Nanobody recognition of an HTH LytTR-type domain-containing protein from Bacillales

Target sequence: MIRVGLVDDERLDLEKMVAIMKQIEGVEMVFATQSSEEAYREIKKNEIIFIERTGRTTTIVTTGEKYTTYQTLNELEKKLVERDFFRSHRSFIINIHYVKNFSLYTKHSYLVSFYQTKDTAMMSKEKMEEFQAKYF

Starting nanobody sequence: QVQLVESGGGLVQAGGSLRLSCAASGSISNYLGTGWYRQAPGKQRELVAAIFITGSIKYADSVKGRFTISRDNAKNTVYLQMNSLKPGDTAVYYCNLGPPGLRGGDRYWGQGTQVTVSS

The site combined helical residues, including target M128, E129, F131, Q132 and Y135, with a strand bearing N101 and F102 and the terminal F136. All three complementarity-determining regions (CDRs) of the binder reached it. Numbering is sequential along each chain rather than by an antibody scheme, and every mutation was in the binder. All structures and binding outcomes were computed, and none was measured.

Trial 1. The mutation was G to V at position 98 in CDR3, where glycine had only grazed target F136. In terms of predicted binding, it was an improvement over the starting design, and it was kept. Valine rested against F136, probably supplying nonpolar surface that glycine lacked. Binder L32 shifted from target F102 to Y135, and binder N30 lost its backbone pairing with target F102.

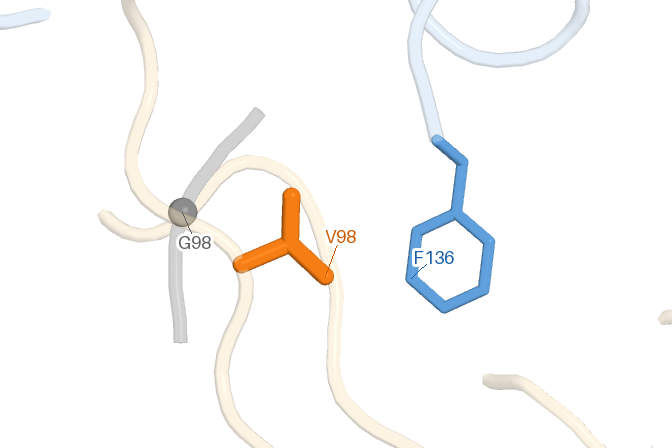
G to V at position 98 beside target F136, with the old residue gray, the new orange and the target blue. Dashes in these pictures mark polar contacts in a single prediction; the text counts only contacts that most of the models share.

Trial 2. The mutations were L to D at position 32, F to L at 52, S to I at 56 and L to I at 102. The old hydrophobic residues had collectively covered target I96, F131, Q132, Y135 and F136, while serine hydrogen-bonded to target E129. What the set did was reduce predicted binding, and it was dropped. The binder changed pose, bringing its D32 near target D84. Charge repulsion and lost hydrophobic cover may both have contributed.

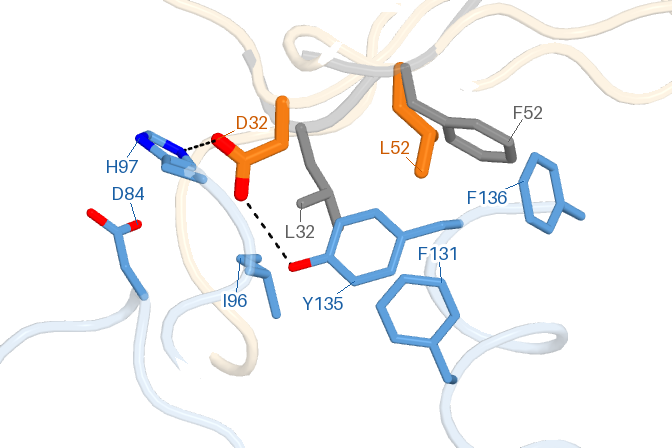
L to D at position 32 and F to L at 52, with the old binder overlaid on the new pose, near target D84, H97, Y135 and F136.

Trial 3. T to D at position 34 accompanied R to G at 103. Threonine had brushed target F136, and arginine had lain against target Y115. Had the pair been adopted, the target was expected to be held far more weakly. No reliable pose emerged, although a carboxylate near an aromatic ring was one plausible liability.

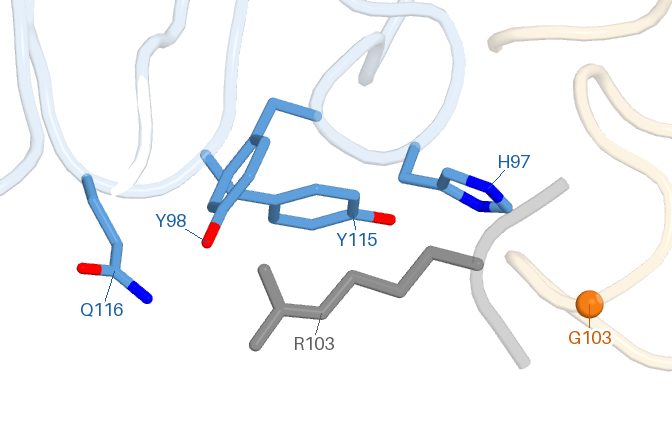
R to G at position 103, overlaid on the earlier pose, near target H97, Y98 and Y115.

Trial 4. V to G at position 98 came with G to P at 101. Valine had contacted target F136, and glycine had skimmed target I96 and V99. The variant showed reduced computed binding and was discarded. Proline found no steady partner, and the main contact changes of trial 1 were reversed, suggesting that losing valine explained at least part of the decline.

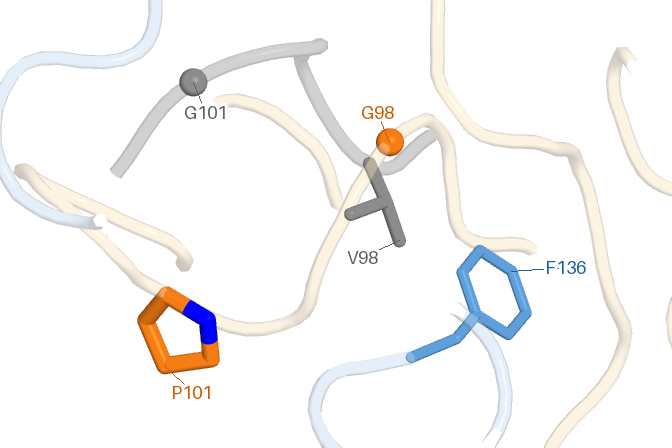
V to G at position 98 and G to P at 101, with the old binder overlaid on the new pose and target F136 drawn.

Trial 5. The mutations were G to D at position 101, previously just within reach of target I96 and V99, and L to I at 102, previously against target I96 and Y135. Introducing them lowered predicted affinity, so neither was kept. Aspartate hydrogen-bonded to target Y115, and isoleucine retained leucine's partners. These contacts did not explain the loss, though stripping water from aspartate may have been costly.

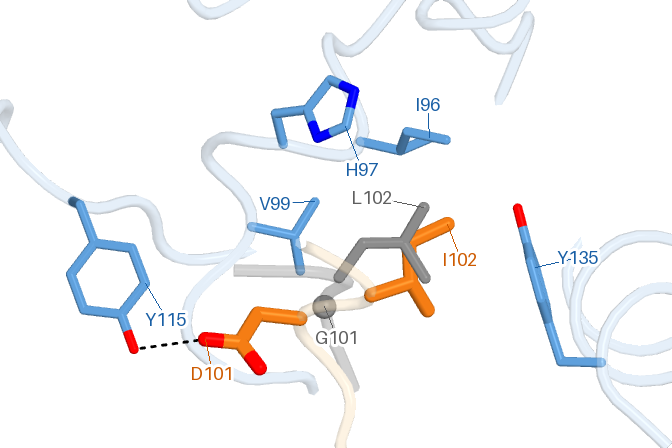
G to D at position 101 and L to I at 102 near target I96, Y115 and Y135.

Trial 6. P to V at position 100 replaced a CDR3 residue lying against target N101 and F102. For modelled binding, this was a step backward from the best design so far, and proline stayed. Valine retained only the F102 contact, so it may have fitted the strand less well in this background.

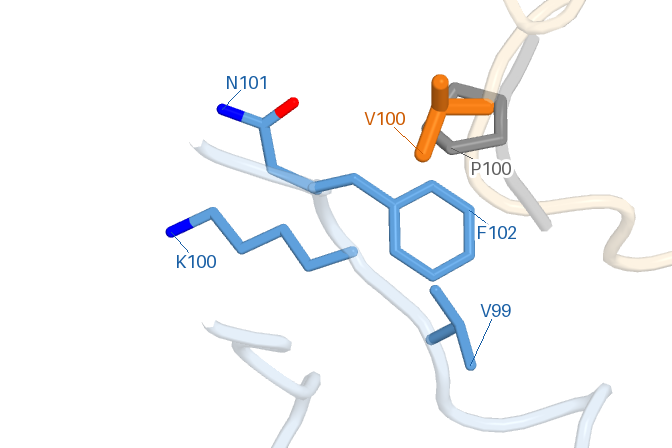
P to V at position 100 beside target V99, K100, N101 and F102.

Trial 7. The mutations were L to I at position 32, T to H at 54, N to V at 96 and P to Q at 100. On the target, leucine had touched F131, Q132 and Y135, threonine had hydrogen-bonded to E129 and Q132, asparagine had grazed F136, and proline had met N101 and F102. Their net effect was to cut predicted binding sharply, and they were rejected. Without a dependable pose, disruption of threonine's hydrogen bonds remained only a possible cause.

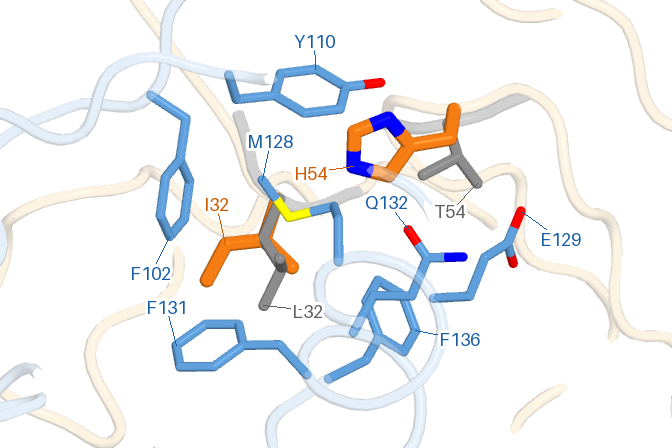
T to H at position 54 and L to I at 32, overlaid on the earlier pose, near target M128, E129, F131 and Q132.

Trial 8. S to G at position 56 replaced a CDR2 residue hydrogen-bonded to target E129. With this mutation, the target was predicted to be held much more weakly, so serine remained. Glycine made no lasting contact. The missing hydroxyl probably mattered, perhaps along with added loop flexibility.

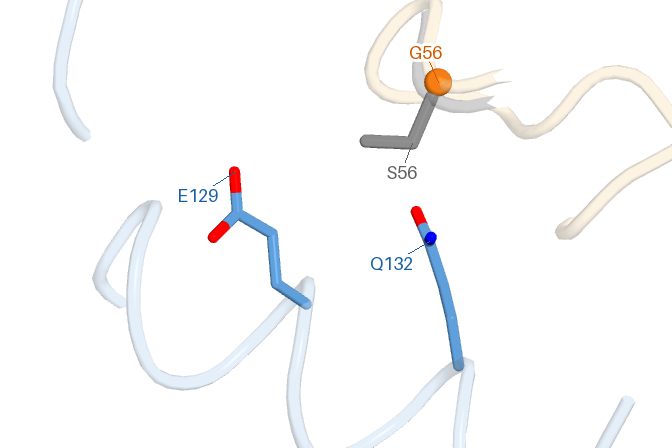
S to G at position 56 near target E129 and Q132.

Trial 9. The mutations were N to L at position 30, F to D at 52, I to L at 53 and G to H at 101. Phenylalanine had contacted target Q132 and F136, and isoleucine target F102, Y110 and M128; the others had made only glancing contacts. The variant showed greatly reduced computed binding and was discarded. Its placement was uncertain, but exchanging an interface ring for a charge was a likely contributor.

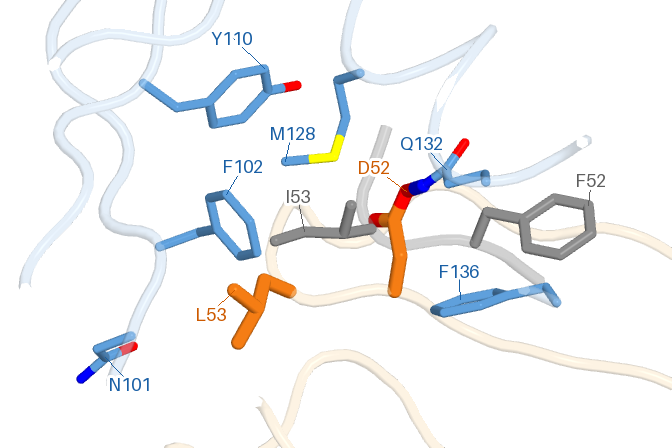
F to D at position 52 and I to L at 53 near target F102, M128, Q132 and F136.

Trial 10. F to T at position 52 was paired with R to N at 107. The ring had leaned on target Q132 and F136, and arginine had hydrogen-bonded to the backbone of target Y135. Introducing the pair lowered predicted affinity steeply, and it was dropped. No trustworthy pose resulted; either shorter side chain might have fallen short of its former partners.

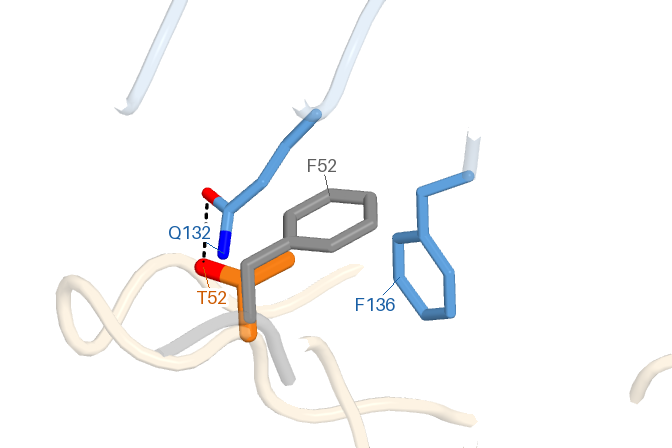
F to T at position 52 beside target Q132 and F136.

Trial 11. I to L at position 53 altered a residue touching target F102, Y110 and M128. In predicted binding, it was neither a clear gain nor a loss, and the best design so far stood. Leucine lost Y110, while it and binder T54 gained backbone hydrogen bonds to target Q132, possibly an even trade.

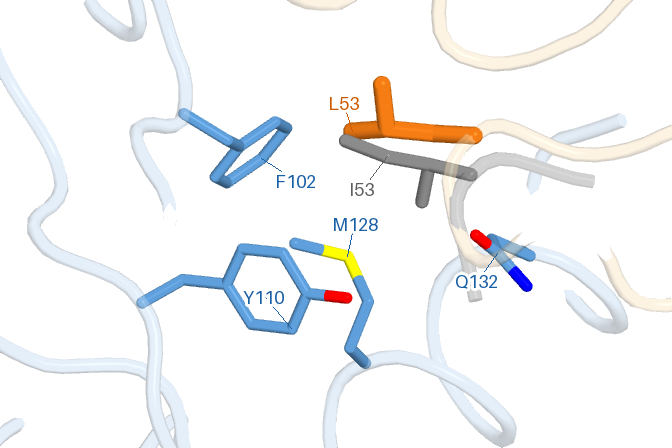
I to L at position 53 among target F102, Y110, M128 and Q132.

Trial 12. The mutations were N to Q at position 30, T to M at 34, I to L at 53 and P to V at 100. On the target, asparagine had brushed N101 and F102, threonine had grazed F136, isoleucine had touched F102, Y110 and M128, and proline had met N101 and F102. What the combination did was boost predicted binding, and all four were kept. Glutamine hydrogen-bonded to target N101 and the F102 backbone, valine contacted target V99 and F102, and the backbone bonds of trial 11 returned. Methionine still only grazed F136. Since leucine alone had been neutral and valine alone unfavorable, glutamine's longer reach was a plausible explanation, but no variant isolated it.

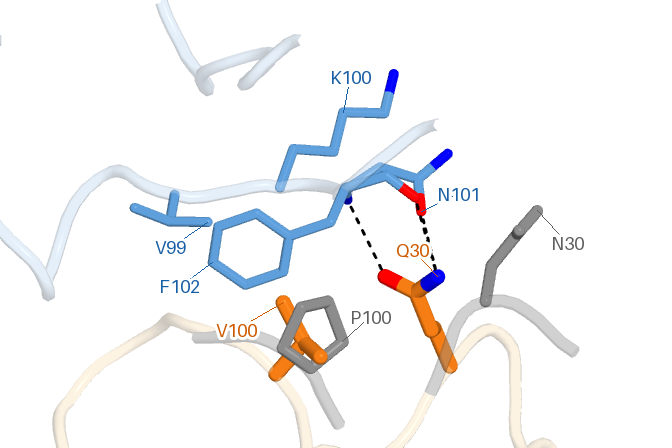
N to Q at position 30 and P to V at 100 along target V99, K100, N101 and F102.

Trial 13. The mutations were G to P at position 33, F to L at 52, V to L at 98 and L to K at 102. The first three old residues had bordered target F136, glycine only faintly, while leucine had skimmed target I96 and H97. Had the set been adopted, the predicted hold on the target would have been far weaker. The pose was unresolved, so a disturbed fit around F136 could only be suspected.

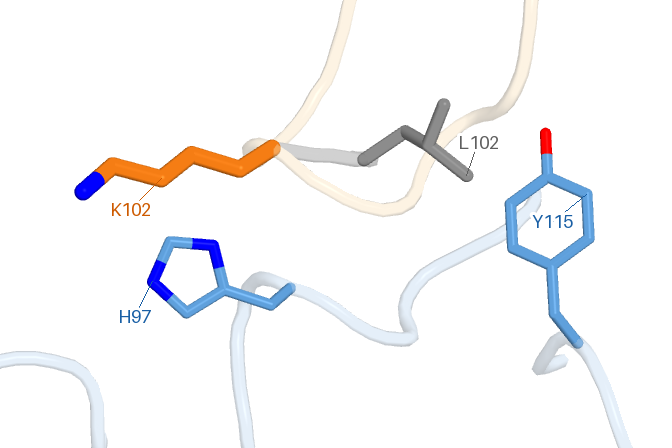
L to K at position 102 near target H97 and Y115.

Trial 14. G to L at position 33 joined F to Y at 52. Glycine had lightly touched target F136, and phenylalanine had rested on target Q132 and F136. The variant showed much poorer modelled binding and was set aside. No credible pose was found; added bulk at either position may have crowded F136.

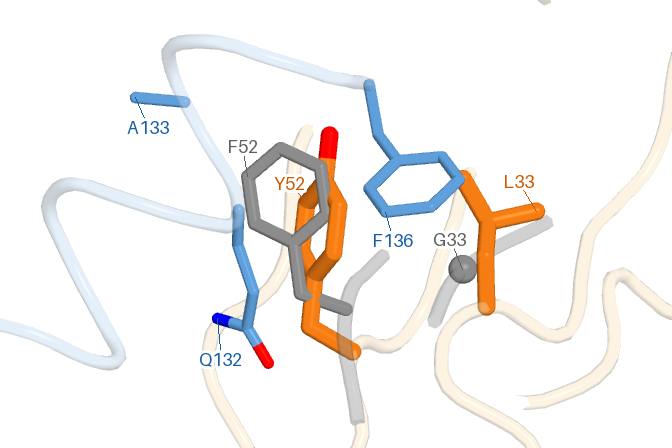
G to L at position 33 and F to Y at 52 near target Q132, A133 and F136.

Trial 15. G to L at position 105 replaced a CDR3 residue with no steady target contact. Introducing it raised predicted affinity, and it was kept. Leucine settled against target I96, F131 and Y135, probably burying more of this hydrophobic patch. Binder T54 also gained contact with target Y110 and M128.

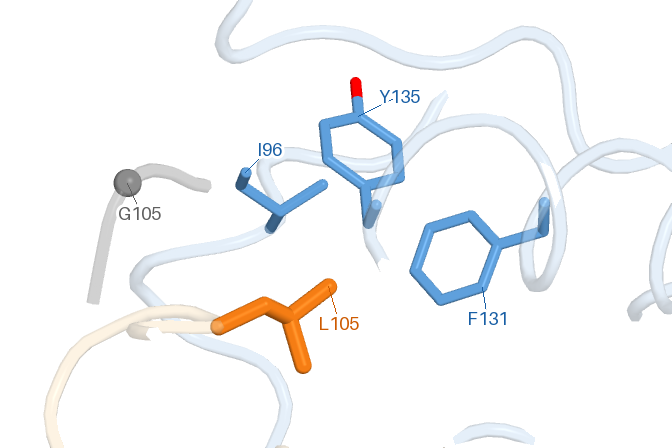
G to L at position 105, with the old binder overlaid on the new pose, near target I96, F131 and Y135.

Trial 16. Y to I at position 31 accompanied D to P at 106. Neither old residue had consistently touched the target. In terms of predicted binding, the pair improved on the best design so far and was kept. Neither new residue made steady contact, but binder framework Y37 now met target F136, and binder L32 lost target Y135. Direct contacts offered little explanation; an effect on loop shape was possible.

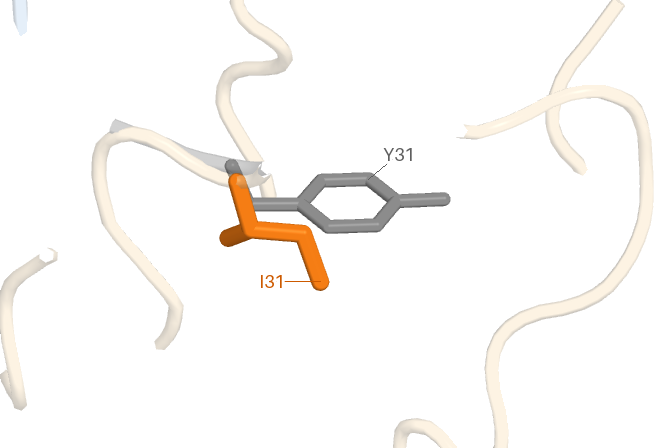
Y to I at position 31, with no target residue close enough to draw.

The design from trial 16 was the best overall, with a confidently modelled interface and far better predicted binding than the start. It carried the new binder residues Q30, I31, M34, L53, V98, V100, L105 and P106.

Final sequence: QVQLVESGGGLVQAGGSLRLSCAASGSISQILGMGWYRQAPGKQRELVAAIFLTGSIKYADSVKGRFTISRDNAKNTVYLQMNSLKPGDTAVYYCNLVPVGLRGLPRYWGQGTQVTVSS

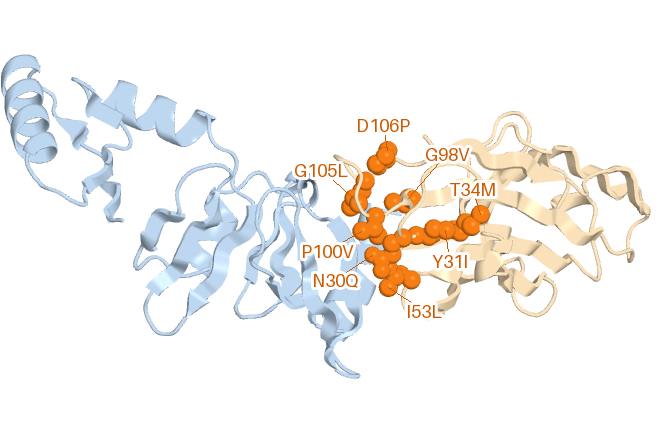
The final complex, with the target pale blue, the binder pale orange and the mutated side chains as orange spheres.

The predictions favored nonpolar cover for the target's aromatic surface. The clearest evidence came from binder V98 against target F136 and binder L105 against target I96, F131 and Y135, each introduced alone. Binder L32 and F52 extended that cover. Every variant replacing either fared worse, though always with other mutations present.

Beside this core, the predictions favored small hydroxyl-bearing residues at binder positions 54 and 56, hydrogen-bonding to target Q132 or E129; only serine 56 was tested alone. Position 53 accepted isoleucine or leucine. Binder Q30 and V100 suited the target strand in combination with other mutations, while binder R103 paired with target E47 and binder R107 with the target F136 backbone. The predictions argued against glycine at position 56 and, less certainly, against losing those arginines, placing aspartate near the aromatic surface, or crowding target F136.